Our target was a thioesterase from Mycobacteriales: MAVRGKHFELSGLEFLRALASGELEHSPIAHTLGFRVTEAKEGSATIELEPAEFLYNAVGSVHGGAVTAIADSAMGFAVSTTLPASVGYTTLDLNIRFLRPVTEETGTIRATGYAEHSGRTTATARAEIRDSDDRLLASATARCMILRPESS

We started from this 68-residue minibinder: SLAYYSAEELELLRQMQDVLARIAARSADSDFFDSDDGESDDPELNRLVKELHRLYRKYYDAVMERDR

Co-folded model of the target and the binder:
């Protein structure tokens, strides 16, 4: 069953903490790529991914698109931690720089997102993707729309 | 239900994506994203944001009705 209805009933922070604790199941993209939320607090969120061959590009490293997906998720989750129940977000654009290749030898990678500005209808965020030695693997920025159910 | 999204939900999402694309095109160089309230001097951009939220409300209502 999809988690979207539950998403509307909880604040963004409550929802992400429920994902991190295992109380709620992650979205399909998280299952497909193999990432999970490990921490959420006001204005930030952390996602972990174990690199694996099913994520590889043709030349033997984790596909840039997969790294981008966890960066996007971390940034959106960070924005979500600032939002009350029923209020959503969507990524309008993102930009990413790849600094180091990611392989199984890299080990667990962590994408930490930070909400930098969170207004009524727009937000901006950034993310850093690091390995267990805190080495920077990629950095990203995003612009998001905040989705509010306009009442009558 | 087998479907994650109903036909109504998918159409609303499609309409929202169209509005989002128009917002993106119109706000490329705008200070719109730096604003605390997301308002701009561009009346069409402000109209698109209002339309986006109207569609989101319909989507929200549809989801909550089906999940009840």
């Amino acid at each position: 069953m999809a988690v979207r209805g539950k998403h509307f009933e909880l604040s963004g922070l409550e929802f992400l903490r429920a994902l991190a604790s295992g109380e709620l199941e992650h979205s399909p993209i998280a299952h497909t790529l193999g990432f999970r939320v490990t921490e959420a607090k006001e204005g930030s969120a952390t996602i972990e991914l174990e690199p694996a061959e099913f994520l590889y590009n043709a030349v033997g490293s984790v596909h840039g698109g997969a790294v981008t997906a966890i960066a996007d998720s971390a940034m959106g989750f960070a924005v979500s931690t600032t939002l009350p129940a029923s209020v959503g977000y969507t990524t309008l654009d993102l930009n990413i720089r790849f600094l180091r290749p990611v392989t199984e030898e890299t080990g667990t990678i962590r994408a930490t997102g930070y909400a930098e500005h969170s207004g009524r209808t727009t937000a901006t965020a950034r993310a850093e993707i690091r390995d267990s030695d805190d080495r920077l693997l990629a950095s990203a920025t995003a612009r998001c729309m905040i989705l509010r159910p306009e009442s009558s | 239900s087998l479907a994650y999204y109903s036909a109504e939900e998918l159409e609303l999402l499609r309409q929202m994506q169209d509005v989002l694309a128009r917002i993106a095109a119109r706000s490329a160089d705008s200070d719109f994203f730096d604003s605390d309230d997301g308002e701009s001097d561009d009346p069409e951009l402000n109209r698109l944001v209002k339309e986006l939220h109207r569609l989101y409300r319909k989507y929200y209502d549809a989801v909550m009705e089906r999940d009840r």

The site combined an exposed stretch of the target's strands, including Thr90, Met145 and Leu147, with neighboring loops carrying Phe8, Ser86 and Pro149. The binder laid its second helix across this surface, while its first helix and the connecting loop approached Met145. Both ends of the binder lay near the target's N-terminal loop. Every structure here, and every gain, loss or tie, was computed rather than measured.

## Candidate 1: Phe33Met and Met64Leu

We began with Phe33Met in the connecting loop and Met64Leu in the second helix, which together ranked level with the start. Methionine at 33 stayed against the target's Thr122 but traded Met145 for Arg143. Leucine at 64 kept the target's Phe8 and let go of its Glu9. The starting design remained the current lead.

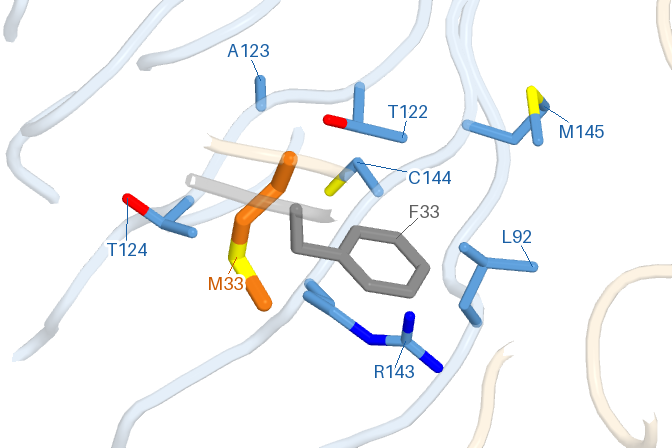
Phe33Met near target Thr122, Arg143 and Met145, with the old side chain gray, the new one orange and target residues blue. Dashes in these pictures mark polar contacts in a single prediction; the text counts only contacts that most of the models share.

## Candidate 2: Phe33Leu

Phe33Leu alone also scored about the same. The smaller side chain lost the target's Met145 and only grazed Thr122, while the binder's Ser27 gained a hydrogen bond to target Arg143. The aromatic ring seemed dispensable in this setting.

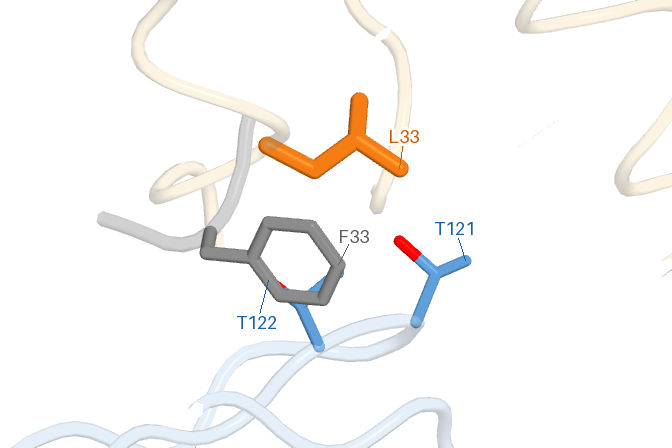
Phe33Leu beside target Thr121 and Thr122, with the old binder overlaid on the new pose.

## Candidate 3: Tyr56Phe and Asp67Lys

In the second helix, Tyr56Phe with Asp67Lys left the ranking essentially unchanged. The ring at 56 still nestled among the target's Phe8, Leu147, Arg148 and Pro149, although removing its hydroxyl ended a hydrogen bond to the Ser86 backbone. Reversing the charge at 67 switched its salt bridge from the target's Arg4 to the target's Glu9.

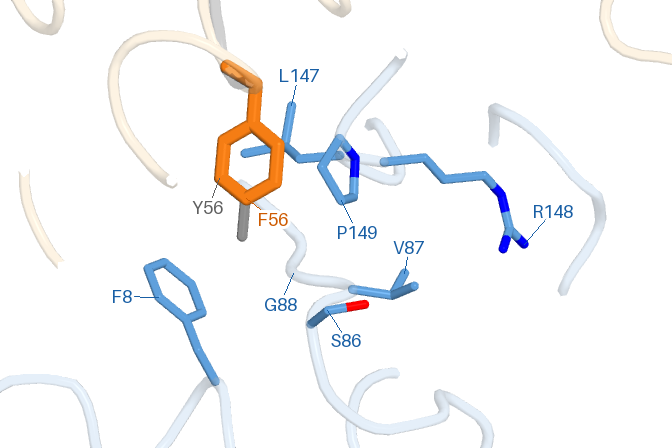
Tyr56Phe among target Phe8, Ser86, Leu147, Arg148 and Pro149.

## Candidate 4: Ser35Val

The loop mutation Ser35Val was neither favored nor disfavored by the calculation. Serine had only brushed the target's His117 and Thr122, and valine found no lasting partner, so there was probably little to lose.

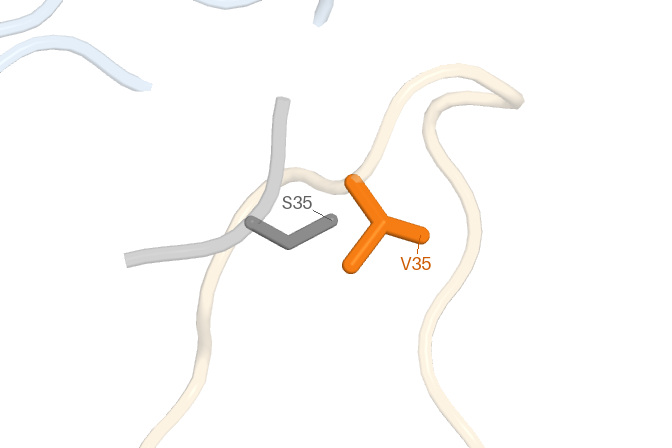
Ser35Val, with no target residue near enough to draw.

## Candidate 5: Ile23Val and Ser27Ala

Ile23Val and Ser27Ala, both in the first helix, tied with the current lead. Valine scarcely reached the target's Met145, and alanine gave up a faint contact with Arg143. Meanwhile the binder's Phe32 settled against target Thr121, perhaps compensating.

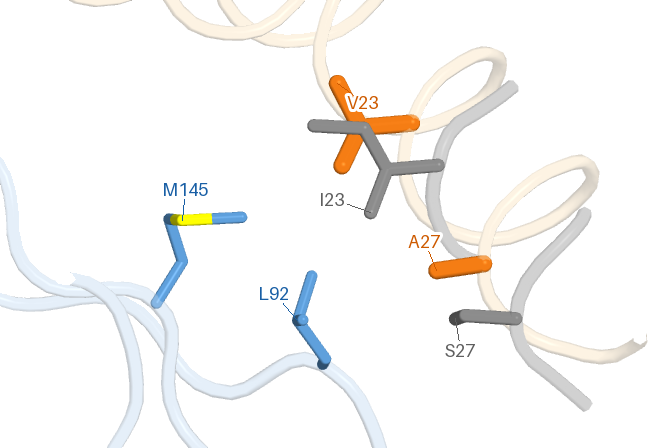
Ile23Val and Ser27Ala with target Leu92 and Met145.

## Candidate 6: Asp34Glu and Tyr56Leu

Pairing Asp34Glu in the loop with Tyr56Leu in the second helix gave a candidate that ranked lower. It could not be placed reliably on the target, so we had no new contacts to interpret. Asp34 had lacked a steady partner, whereas Tyr56 had been well embedded. That made the lost ring the likelier cause, though the mutations were not separated.

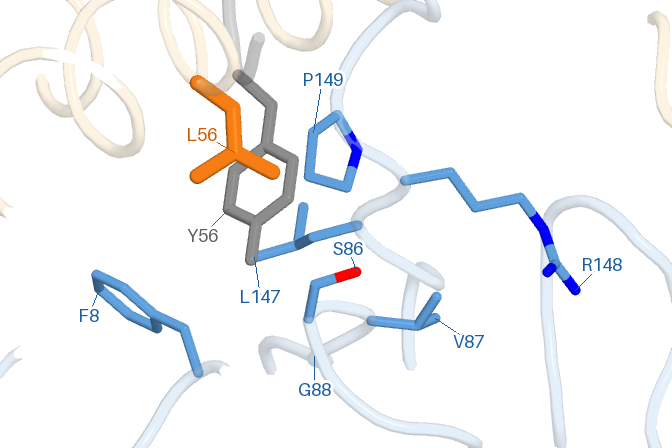
Tyr56Leu with target Phe8, Ser86, Leu147 and Pro149.

## Candidate 7: Arg57His

Arg57His, in the second helix, made no appreciable difference. Histidine lay against the target's Pro149 and Glu150, as arginine had, and added a hydrogen bond to the Glu150 backbone. That extra bond brought no net advantage, and we still held the starting sequence.

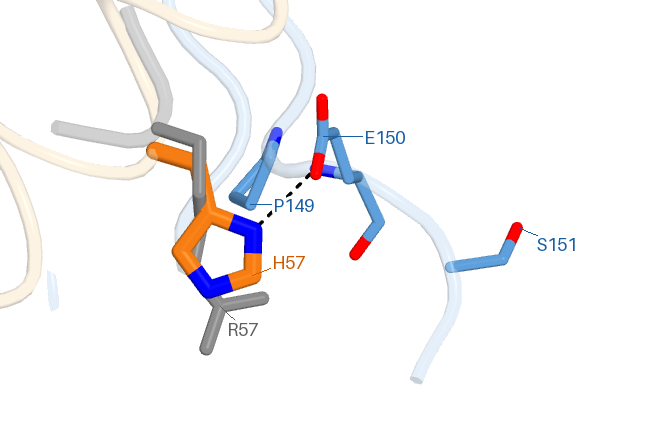
Arg57His beside target Pro149, Glu150 and Ser151.

## Candidate 8: His53Gln and Asp67Ser

Next came His53Gln and Asp67Ser, both in the second helix, and this candidate ranked higher. Histidine had hydrogen-bonded to the target's Glu150 and the backbone of Ile146. Glutamine kept the Ile146 bond and reached the Arg148 backbone instead of Glu150. Its amide can both donate and accept hydrogen bonds, which plausibly suited this exposed main chain.

Serine at 67 gave up the salt bridge to target Arg4 and the bond to the target's Gly5 backbone. Neither mutation could take the credit alone, and both entered the current lead.

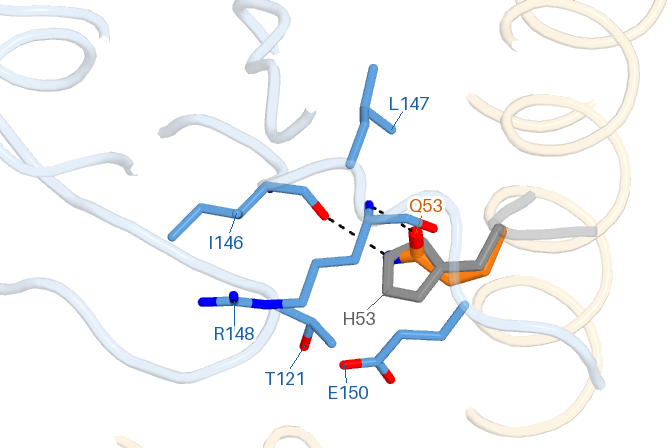
His53Gln alongside target Ile146, Leu147, Arg148 and Glu150.

## Candidate 9: Ile23Val and Ser40Thr

Ile23Val returned, now with the loop mutation Ser40Thr, and the pair scored above the current lead. Isoleucine had touched the target's Leu92 and Met145; valine kept only Leu92. Position 40 had no stable contact before or after.

Nearby, however, the binder's Ser35 and Asp36 gained backbone hydrogen bonds to target Thr122 and Thr121, respectively. A better-seated loop may have outweighed the packing lost along the first helix. Since Ile23Val had been part of a tie earlier, any benefit apparently depended on its surroundings. Both mutations were carried forward.

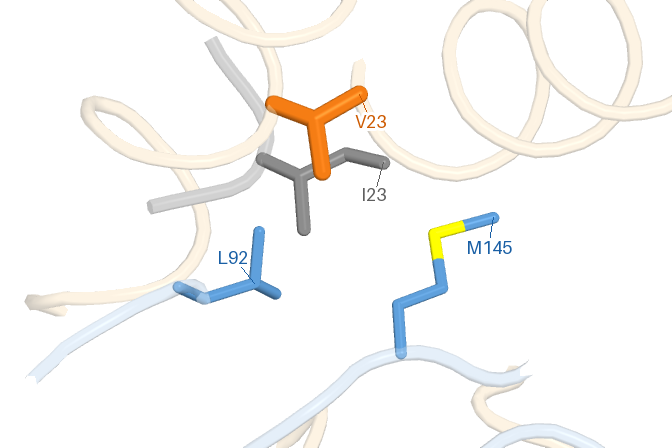
Ile23Val next to target Leu92 and Met145.

## Candidate 10: Arg57Pro and Tyr60His

The second-helix pair Arg57Pro and Tyr60His was strongly disfavored by the calculation. The contacts did not explain it: proline still met the target's Pro149, and histidine kept Phe8, Ser86 and Pro149, even adding a hydrogen bond to Ser86. Proline lacks the backbone hydrogen that a helix relies on, so helix strain was a reasonable suspect, although the smaller ring at 60 could have contributed.

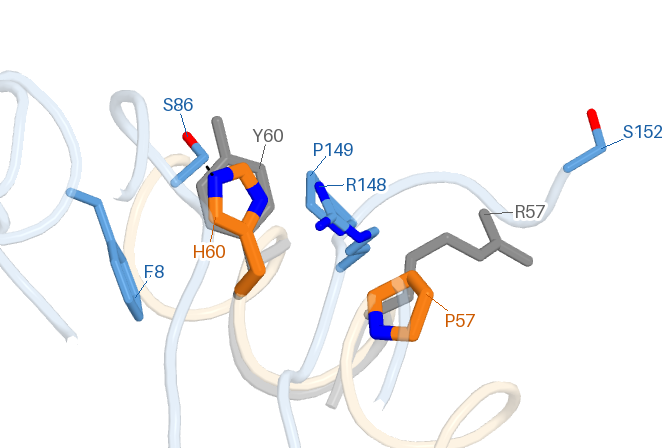
Tyr60His and Arg57Pro with target Phe8, Ser86 and Pro149.

## Candidate 11: Val23Ile

Restoring the original first-helix residue with Val23Ile lowered the ranking. Isoleucine leaned on the target's Met145 instead of Leu92. In the binder's loop, Phe32 lost target Leu92, and Asp36 lost target His117 and Gly119. This reversal isolated valine as the preferred residue in this background, perhaps because it left the loop room to settle.

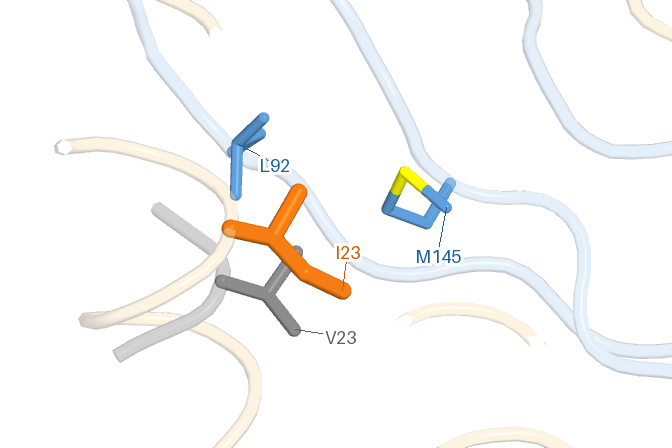
Val23Ile with target Leu92 and Met145.

## Candidate 12: Leu20Val

With Leu20Val, a turn earlier in the same helix, the design was expected to be a stronger binder. Either side chain rested on the target's Thr90, and the differences appeared farther away. The binder's Tyr4, Tyr5 and Glu9 gathered around the target's Lys6, contributing a backbone hydrogen bond, packing and a salt bridge, while the connecting loop lost some hydrogen bonds. The shorter side chain may have let the binder shift toward that lysine. This became the current lead.

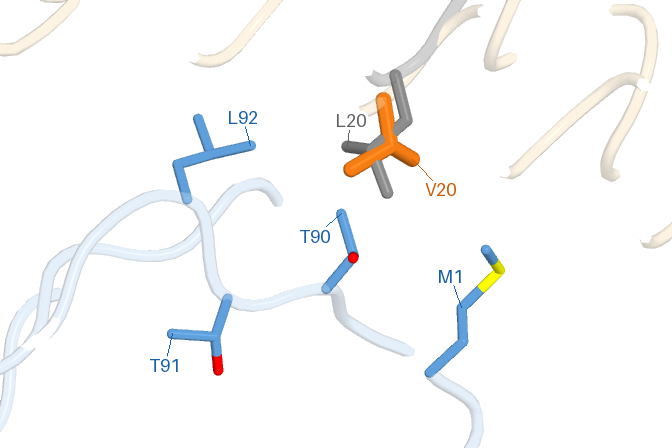
Leu20Val near target Met1, Thr90, Thr91 and Leu92.

## Candidate 13: Glu39Pro

Glu39Pro, in the connecting loop, scored below the current lead. Neither residue held on to the target, but the binder's Asp37 picked up target Arg120 and the cluster around target Lys6 came apart. Proline's restricted backbone may have reshaped the loop and shifted the pose.

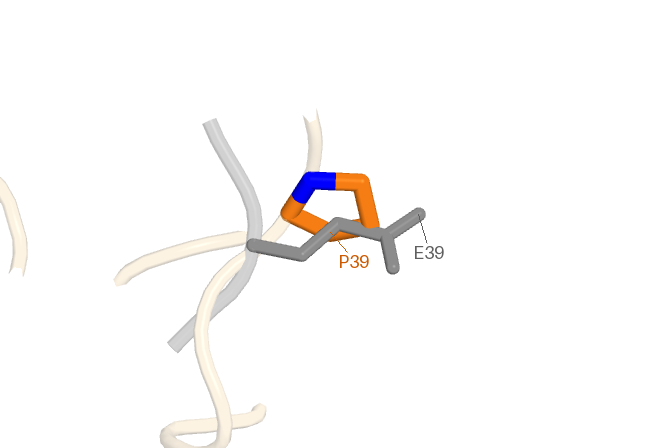
Glu39Pro, with no target residue close enough to appear.

## Candidate 14: Asp29Lys

Reversing a first-helix charge with Asp29Lys proved neutral. Position 29 made no persistent target contact with either charge, which probably explained the tolerance. Elsewhere, the binder's Tyr56 exchanged target Phe8 for target Val3. The mutation was not kept.

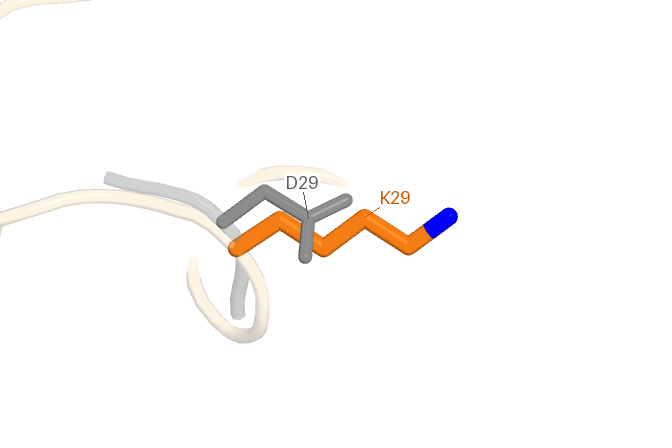
Asp29Lys, without any target residue in drawing range.

## Candidate 15: Val49Ile

Val49Ile added a single carbon to the second helix, and the candidate ranked far lower. Both residues pressed against the target's Met145, so the local contact gave little explanation. New contacts formed elsewhere, but the cluster at target Lys6 was lost. One reading was that this spot had no spare room, and extra bulk displaced the binder.

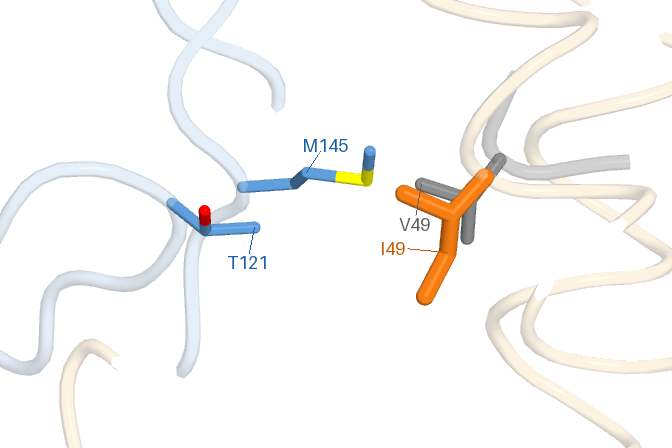
Val49Ile beside target Thr121 and Met145.

## Candidate 16: Gln53Met and Tyr59Arg

Together, Gln53Met and Tyr59Arg in the second helix were predicted to give a weaker binder. Methionine preserved the packing against target Met145 and Leu147 but could not replace glutamine's hydrogen bonds to the Ile146 and Arg148 backbone. Arginine, like tyrosine, touched target Phe8, and the Lys6 cluster again disappeared. Losing the amide was a plausible cost, but we could not separate it from losing the aromatic ring.

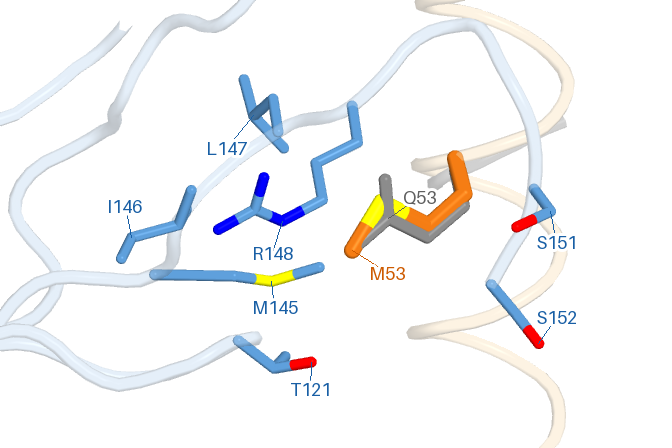
Gln53Met alongside target Met145, Ile146, Leu147 and Arg148.

## Candidate 17: Asp37Gln and Val63Ile

Asp37Gln in the loop, combined with Val63Ile in the second helix, was disfavored. Position 37 merely skimmed the target's Thr121 in either form. Isoleucine at 63 kept target Phe8 but moved from the target's Lys6 to its Arg4, and the binder's N-terminal residues released Lys6 too. Crowding at 63 was a possible cause, though it was never tested alone.

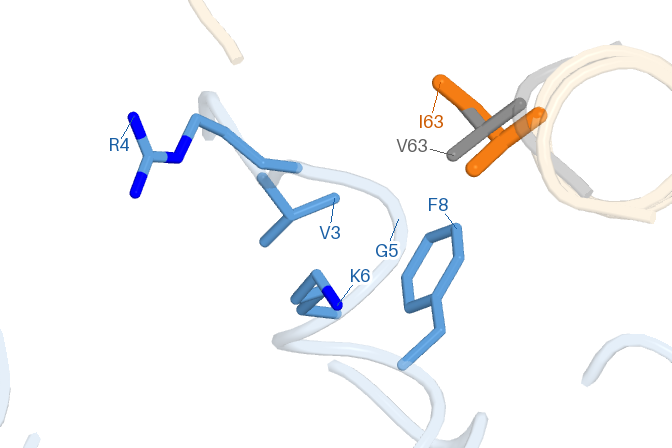
Val63Ile near target Arg4, Lys6 and Phe8.

## Candidate 18: Gln17Ile and Val20Leu

Gln17Ile and Val20Leu, both in the first helix, scored below the current lead. Position 17 had no regular target partner either way, and position 20 stayed on target Thr90. With leucine back, the connecting loop regained backbone bonds to target Arg120 and Thr122 while the Lys6 cluster dissolved. This largely undid the rearrangement seen with Leu20Val, consistent with a preference for valine, although Gln17Ile might also have mattered.

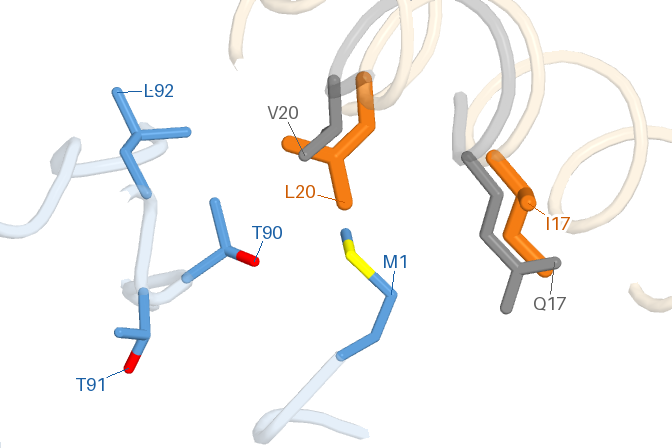
Val20Leu and Gln17Ile with target Met1, Thr90, Thr91 and Leu92.

## The overall best design

Candidate 12 finished on top and ranked far above the start, carrying Leu20Val, Ile23Val, Ser40Thr, His53Gln and Asp67Ser. Its interface was predicted with confidence.

Its sequence was: SLAYYSAEELELLRQMQDVVARVAARSADSDFFDSDDGETDDPELNRLVKELQRLYRKYYDAVMERSR

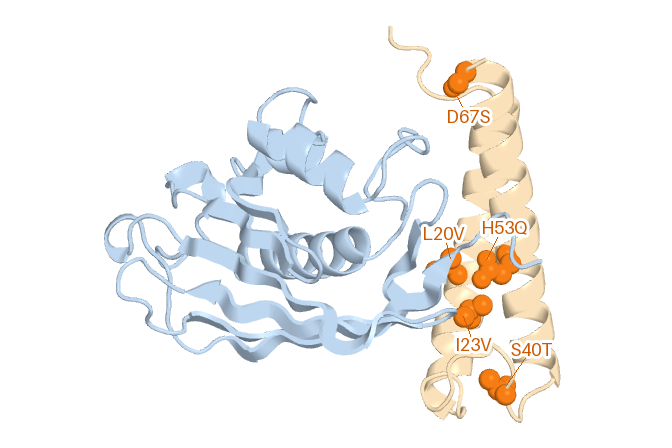
The whole final complex, with the target pale blue, the binder pale orange and side chains that differ from the start as orange spheres.

So what did this target want? The predictions favored a second helix with a closely fitted hydrophobic face. The binder's Val49 and Leu52 covered the target's Met145 and Leu147 patch, while Tyr56, Tyr59, Tyr60, Val63 and Met64 surrounded target Phe8. An aromatic ring at 56 appeared to matter more than its hydroxyl. Within that face, the preferred designs had glutamine at 53 to bond with the target's backbone, although the evidence came from paired mutations.

On the first helix, the calculation favored compact valines at 20 and 23, against target Thr90 and Leu92. In the binder's loop, Phe32 and Phe33 also covered Leu92, and Asp36 bonded to the target's backbone from Arg120 to Thr122. The binder's Tyr4, Tyr5 and acidic Glu9 held target Lys6, and every candidate that lost this cluster ranked lower.

The predictions argued against extra bulk at 20, 23 and especially 49, and against proline at 39. Less directly, they warned against proline within the second helix, a larger residue at 63, and removing the ring at 56 or the amide at 53.